The target was an HTH arsR-type domain-containing protein from bacteria.

Target sequence: MRRIVLEERARILRALGTGSRMQILEILKAGPLEVGALAQQIDISQSAVSQHLKVLKELNLVSDRRRSYFIYYSLNPQEFARLEEMMMAVCRISSERSLRRVRRERLSALRDQLKAELERVQQALSMLKEEEEA

Starting nanobody, numbered sequentially along the chain: QVQLQESGGGLVQPGGSLRLSCAASGRTSNIYAMSWFRQAPGKEREFVAVAYLRRNLTFYADSVQGRFTVSRDDAKNTVYLQMNSLKPEDTAVYYCAIVEWDYGGNLYDYWGQGTQVTVSS

In silico complex, binder last:
């Protein structure tokens, strides 16, 4: 793997490693928004949103269009398809046996977590029923 | 094509109230946002309020926050601007605008003709 490719992947991943930028991307999945509406939804300043959008636009993850005196930002679907491919390449390992073992372990842990959550919900419902009968 | 009809402008005393209406007709299936802008004589057009109809989200300019309220009647494709505690600096022509968004990523805007609001003694 050439160093330039690894450095580019690292640059993209560092940019995505910001909670506010991830929130902006998630919100834009429902359609285009301008800076003011984004700032309101994330509860940060408009200037902070503008700086995040500048980074996302430099990475071609968003584009802007001027309409009705606003600048609307929207996701670039082709760049997200490329990002998906890059993430697949980052996560791929060469052993099918190793992947299967890891996947089994993760599913087991998730199952145990869900069982614990179910027990907590069932106990809460039982306590509410007791309160109604008291 | 979408047609916009504004109404409800007029003359009112300071501290008074008005309600503007913007009715959209024609092909309305792609309407994404309906907004209000205003332009005072000799000044640039400025944002007042927007309703993002497909996101159930409203957003206001700081100068009108707490005094103006956007409401809507989705069955009629109509957005209302309730303007309370009006000040002389609210005097302007108020414009309705819409933004259409097709899921192919295209944005289009349409503007109404405007309605005059005058706040004066």
């Amino acid at each position: 793997m050439r160093r330039i490719v690894l450095e580019e992947r690292a640059r993209i991943l560092r940019a995505l490693g910001t909670g506010s930028r991830m929130q902006i991307l998630e919100i834009l999945k429902a359609g285009p928004l301008e800076v003011g509406a984004l700032a309101q939804q994330i509860d940060i300043s408009q200037s902070a949103v503008s700086q995040h959008l500048k980074v996302l636009k430099e990475l071609n993850l968003v584009s802007d269009r001027r309409r009705s005196y606003f600048i609307y930002y929207s996701l670039n679907p082709q760049e997200f398809a490329r990002l998906e491919e890059m993430m697949m390449a980052v996560c791929r390992i060469s052993s099918e046996r190793s992947l299967r073992r890891v996947r089994r372990e993760r599913l087991s842990a998730l199952r145990d977590q869900l069982k614990a959550e179910l027990e907590r919900v069932q106990q809460a419902l039982s306590m509410l029923k007791e309160e109604e009968e008291a | 094509q979408v047609q916009l009809q504004e109404s409800g402008g007029g003359l009112v005393q300071p501290g008074g109230s008005l309600r503007l209406s913007c009715a959209a007709s024609g092909r309305t299936s792609n309407i994404y946002a309906m907004s209000w802008f205003r332009q005072a004589p000799g000044k640039e057009r400025e944002f007042v309020a927007v309703a993002y109809l497909r996101r159930n989200l409203t957003f206001y300019a700081d100068s009108v926050q707490g005094r103006f309220t956007v409401s809507r009647d989705d069955a009629k494709n109509t957005v209302y601007l309730q303007m309370n505690s009006l000040k002389p600096e609210d005097t302007a022509v108020y414009y309705c605008a819409i933004v259409e968004w097709d899921y192919g990523g295209n944005l289009y805007d349409y503007w109404g003709q405007g309605t005059q609001v005058t706040v004066s003694s």

All structures here were computed, and every binding outcome was judged from their predicted interfaces, not measured.

The first mutant was R55P+W101F+L107F. In the binder's CDR2, Arg55 had hydrogen-bonded to the target backbone at Ile27, Ala30 and Gly31. In CDR3, Trp101 had covered target Ala30, Gly31 and Pro32, while Leu107 lay against target Pro32, Arg65, Arg67 and Tyr72. The model expected diminished binding, so the starting design remained the parent sequence. Phe107 kept leucine's contacts, but Pro55 made no lasting contact and Phe101 reached only target Pro32. Thinner coverage of this loop may have been the cost, although binder Arg54 partly filled in for Arg55.

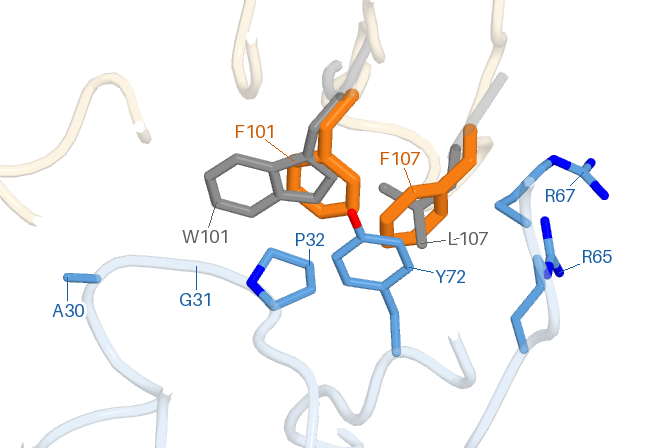
L107F and W101F near target Pro32, Arg65 and Tyr72, with old side chains gray, new ones orange and target residues blue. These views use one predicted model apiece and draw its polar contacts as dashes; some don't hold up in repeat predictions, and the text doesn't count them.

Next came Y32F+Y52F+G105S. Binder Tyr32, in CDR1, had hydrogen-bonded to the backbone of target Pro32, Tyr52 in CDR2 had bonded to target Glu34, and Gly105 in CDR3 had grazed target Arg65. In silico, affinity fell far below that of the parent sequence. No reliable pose emerged. Removing both tyrosine hydroxyls was a plausible cause, though the serine could have contributed.

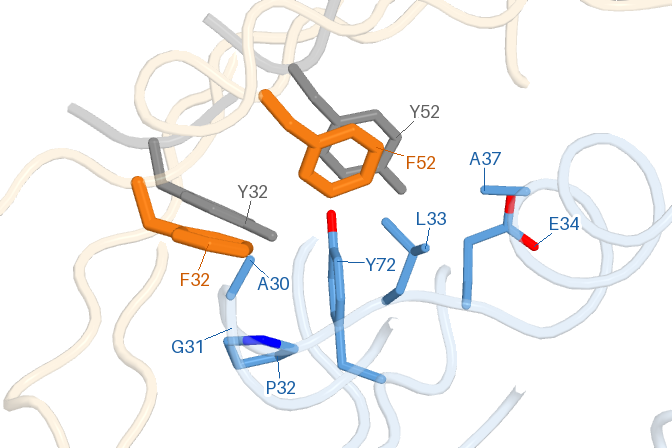
Y52F and Y32F beside target Pro32, Leu33 and Glu34.

Y32S+L107E changed two binder residues that had both rested on target Pro32. Predicted binding moved sharply downward, and the model could not place the mutant with confidence. Serine was probably too short to replace tyrosine, and glutamate put a charge where leucine had supplied nonpolar packing.

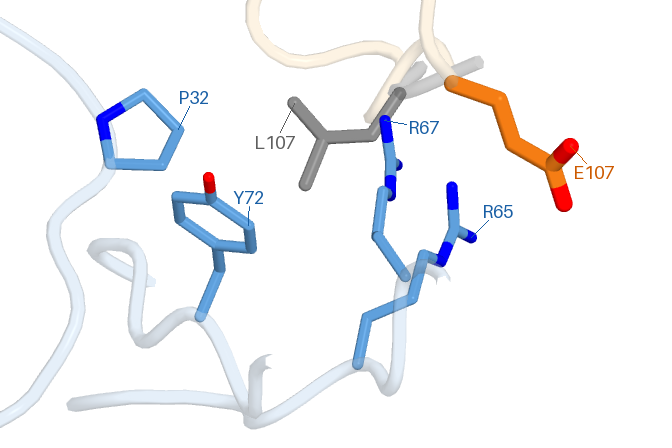
L107E among target Pro32, Arg65, Arg67 and Tyr72.

In F59G+D109G, binder Phe59 of CDR2 had leaned on helical Gly36 of the target, and Asp109 of CDR3 had touched target Arg67 and hydrogen-bonded to Ser68. The edits were predicted to weaken binding greatly. No dependable pose was found, perhaps because the glycines removed both side chains and loosened the backbone.

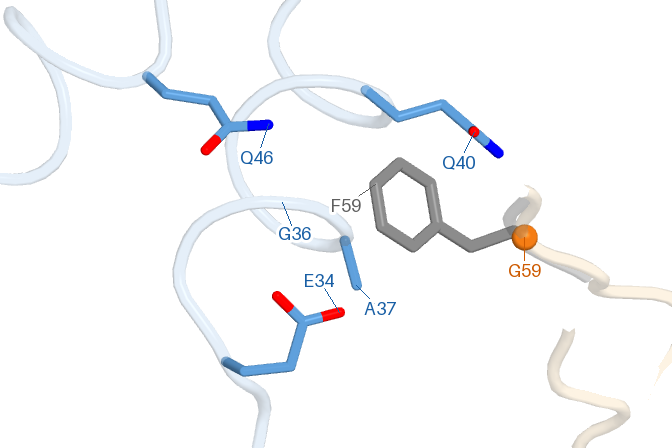
F59G near target Glu34, Gly36 and Gln40, with the mutant laid onto the parent's pose.

Y32T+Y52W+L107D replaced the binder tyrosines that had bonded to target Pro32 and Glu34, along with the leucine against target Tyr72. By prediction, the mutant bound far less tightly. Its placement was uncertain, so a short threonine, a bulky tryptophan and a charged aspartate all remained suspects.

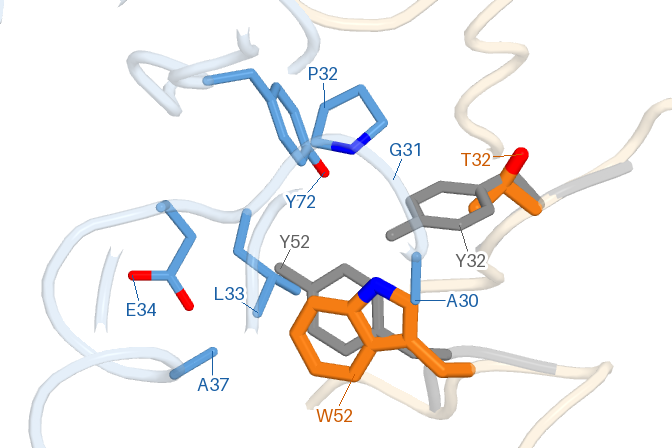
Y52W and Y32T near target Pro32 and Glu34, with the mutant laid onto the parent's pose.

W101M+L107K altered two CDR3 side chains that had shared target Pro32. Introducing them lowered computed binding steeply and left no trustworthy pose. Methionine lacked tryptophan's broad ring, and lysine may have been repelled by target Arg65 and Arg67.

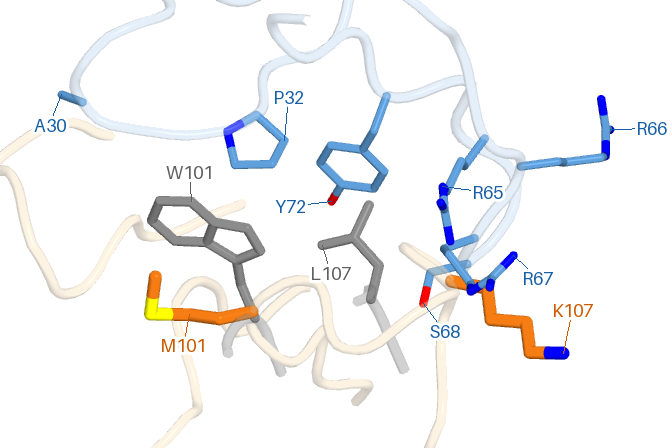
L107K and W101M near target Pro32, Arg65 and Arg67, with the mutant laid onto the parent's pose.

A97L+N106R enlarged two CDR3 residues that had only brushed the target, Ala97 at Ser68 and Asn106 at Arg65. The model expected greatly diminished binding. It settled on no convincing pose, and such slight original contacts explained little. Crowding by leucine or repulsion between arginines was possible.

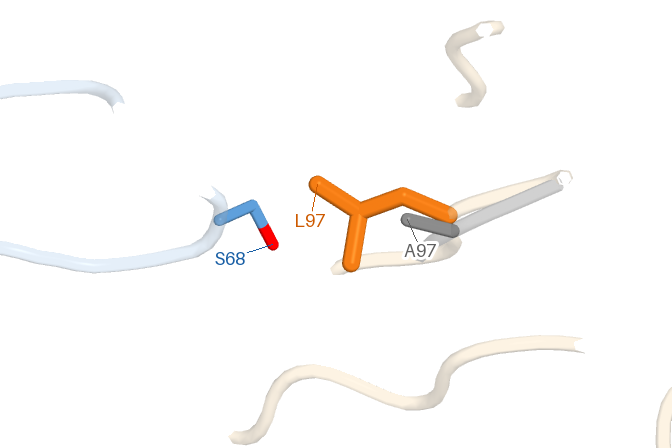
A97L beside target Ser68, with the mutant laid onto the parent's pose.

Y32F+Y108N+D109Y changed the binder's hydrogen-bonding partners for target Pro32 and Ser68, plus CDR3 Tyr108, which had skimmed target Arg67. Computed affinity declined relative to the parent sequence. The nanobody docked differently: Phe32 met target Ile27 and Gln41, Tyr109 bonded to the backbone of target Glu26 and Ala30, and Asn108 had no steady partner. Losing the original polar anchors may have allowed the shift.

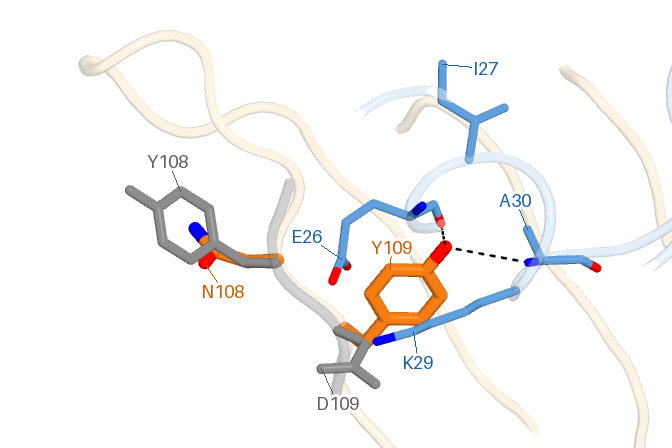
D109Y and Y108N with target Glu26, Ile27, Lys29 and Ala30, the old binder laid onto the new pose.

In Y52I+A97L+L107F, binder Tyr52 had touched target Leu33, Glu34 and Tyr72, Ala97 had lain near target Ser68, and Leu107 had spanned target Pro32 and the strand residues. The predicted direction was steeply downward, with no credible pose. Phe107 had kept its contacts in the first mutant, which cast more suspicion on the lost tyrosine or the enlarged residue 97.

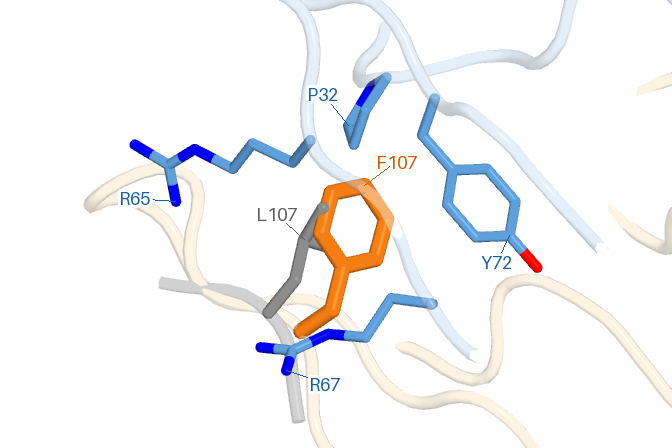
L107F among target Pro32, Arg65, Arg67 and Tyr72.

R55Y+L57F+V99A replaced binder Arg55 at the target's helix end, CDR2 Leu57 against target Gln41, and CDR3 Val99 against target Tyr72. The combination was predicted to weaken binding. The pose was unresolved, but two new rings might have crowded the helices while alanine fell short of target Tyr72.

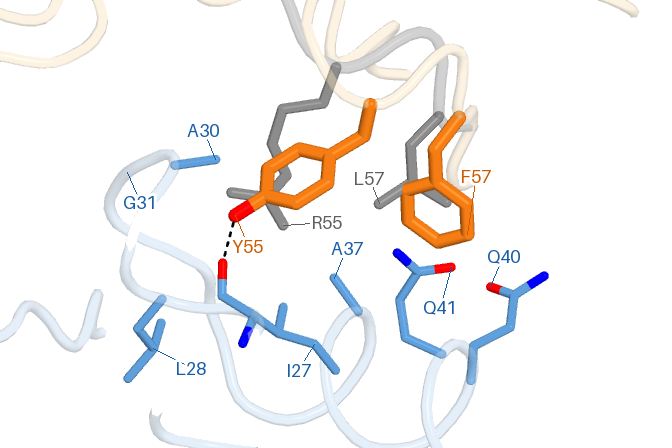
R55Y and L57F near target Ile27, Ala30 and Gln41.

R55M alone changed the binder arginine that had bonded to the backbone of target Ile27, Ala30 and Gly31. In the model, the mutant bound about as tightly as the parent sequence, which was retained. Met55 lay against target Ala30, Gly31 and Leu33, and binder Phe59 gained target Ala37. Nonpolar packing apparently made up for the lost hydrogen bonds.

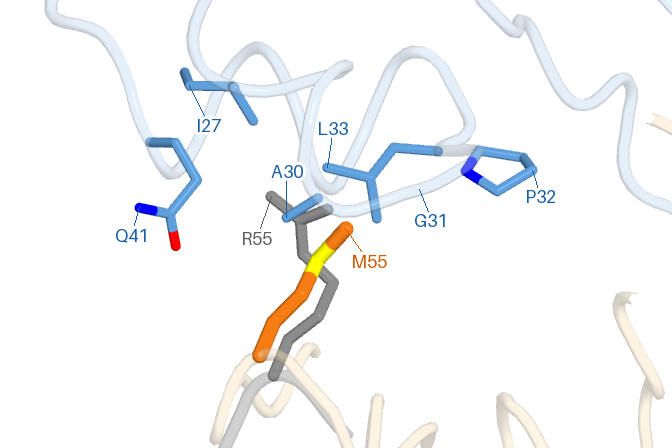
R55M beside target Ala30, Gly31 and Leu33.

Y32H+R55M+D109E combined that edit with changes to binder Tyr32 and Asp109, which had bonded to target Pro32 and Ser68, respectively. Together they raised predicted binding, and this mutant became the parent sequence. His32 preserved tyrosine's packing and backbone hydrogen bond, Met55 touched target Ala30 and Leu33, and Glu109 still bonded to target Ser68. Since R55M alone had been neutral, the gain probably involved one or both of the other edits, though the contacts did not show how.

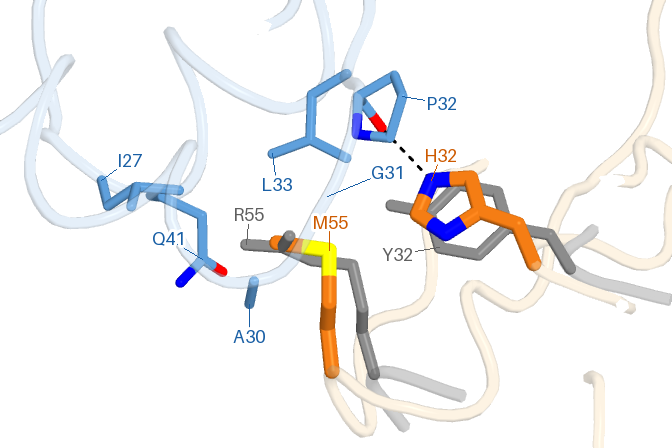
R55M and Y32H near target Ala30, Gly31, Pro32 and Leu33.

L57I reshaped a binder side chain that, in the new parent sequence, had touched target Leu33 and Gln41. The model expected improved binding, and the edit was carried forward. Ile57 kept only the Gln41 contact, while binder Met55 gained target Gly31. The contacts offered no clear explanation, though branching nearer the backbone may have steadied CDR2.

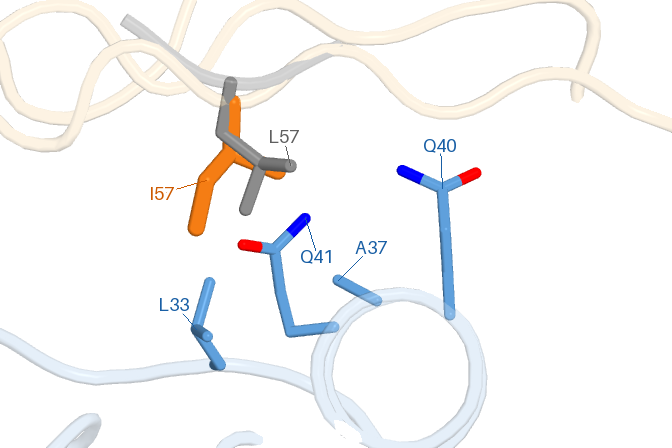
L57I near target Leu33 and Gln41, with the old binder laid onto the new pose.

G105L+L107Y changed two CDR3 residues whose backbones had hydrogen-bonded to target Arg65 and Arg67, respectively. In silico, affinity declined, and neither edit was kept. Both bonds survived, and Tyr107 even added one to target Ser74, so the contacts did not account for the decline. Extra bulk or the loss of glycine's flexibility may have strained the loop.

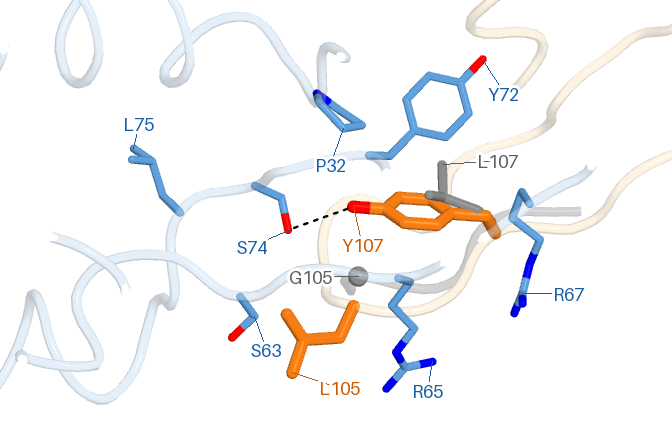
L107Y and G105L near target Arg65, Arg67, Tyr72 and Ser74.

H32L replaced the binder histidine that had rested on target Gly31 and Pro32 and bonded to the proline's backbone. Predicted binding went down, and histidine stayed. Leu32 touched only target Pro32 and could not make the hydrogen bond, while binder Val99 and Leu107 lost target Tyr72 and Pro32, respectively. A polar ring here seemed to help seat CDR3 as well.

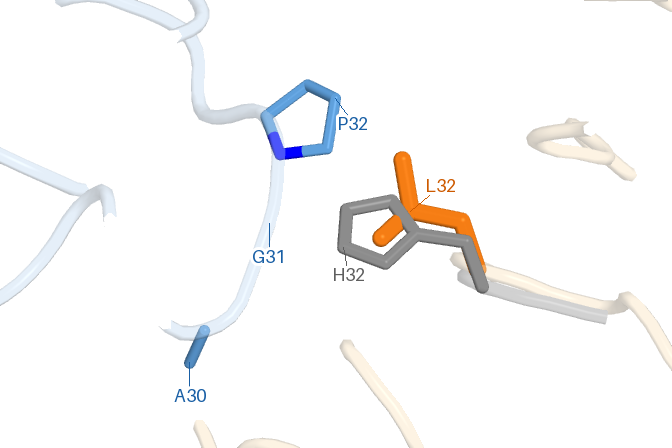
H32L beside target Ala30, Gly31 and Pro32.

In T58I+F59R, the backbone of binder Thr58 had bonded to target Gln40, and Phe59 had lain across target Glu34, Gly36, Ala37 and Gln40. The pair was predicted to strengthen binding and was adopted. Ile58 kept the backbone bond, Arg59 formed a salt bridge with target Glu34 while still touching Gly36 and Gln40, and binder Ile57 gained target Leu33. Charge pairing was the likeliest reason, although neither edit was tested alone.

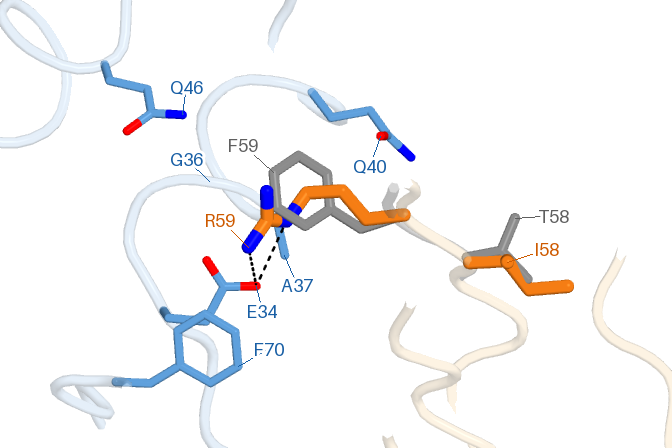
F59R and T58I near target Glu34, Gly36 and Gln40.

The best design overall was therefore Y32H+R55M+L57I+T58I+F59R+D109E, which had a confidently modelled interface and was predicted to bind far better than the starting nanobody.

Final sequence: QVQLQESGGGLVQPGGSLRLSCAASGRTSNIHAMSWFRQAPGKEREFVAVAYLRMNIIRYADSVQGRFTVSRDDAKNTVYLQMNSLKPEDTAVYYCAIVEWDYGGNLYEYWGQGTQVTVSS

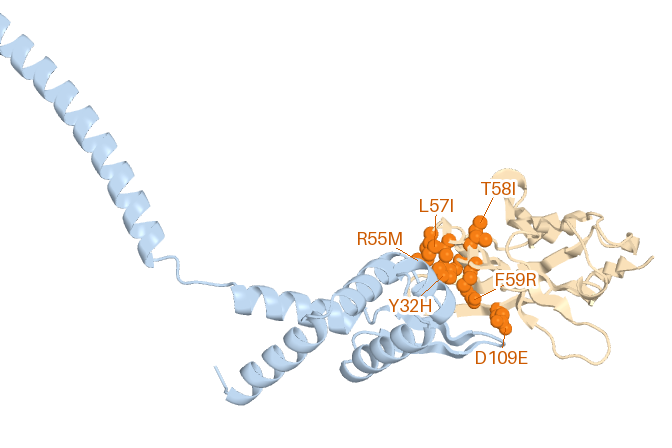
The final complex, with the target pale blue, the binder pale orange and the side chains that differ from the start as orange spheres.

The predictions favored a binder that gripped the target's loop from Gly31 to Glu34. This took a ring able to donate a hydrogen bond at binder position 32, with Trp101 alongside, and Tyr52 and Arg59 both engaging target Glu34. Methionine or arginine served at binder position 55, and isoleucine was preferred to leucine at 57. On the target's strands and the turn between them, the favored arrangement was binder Val99 and Leu107 against Tyr72, backbone bonds from binder positions 105 and 107, and an acidic residue at 109 bonding to Ser68. The binder's framework residues Phe37, Arg45, Phe47 and Trp111, never varied, covered target Tyr69 and Phe70.

The clearest thing to avoid was a nonpolar side chain at binder position 32. The predictions also disfavored charge at 107, replacing Tyr52 or Trp101, removing the acid at 109, and added bulk at 97 or 105, though each of these was seen only alongside other edits.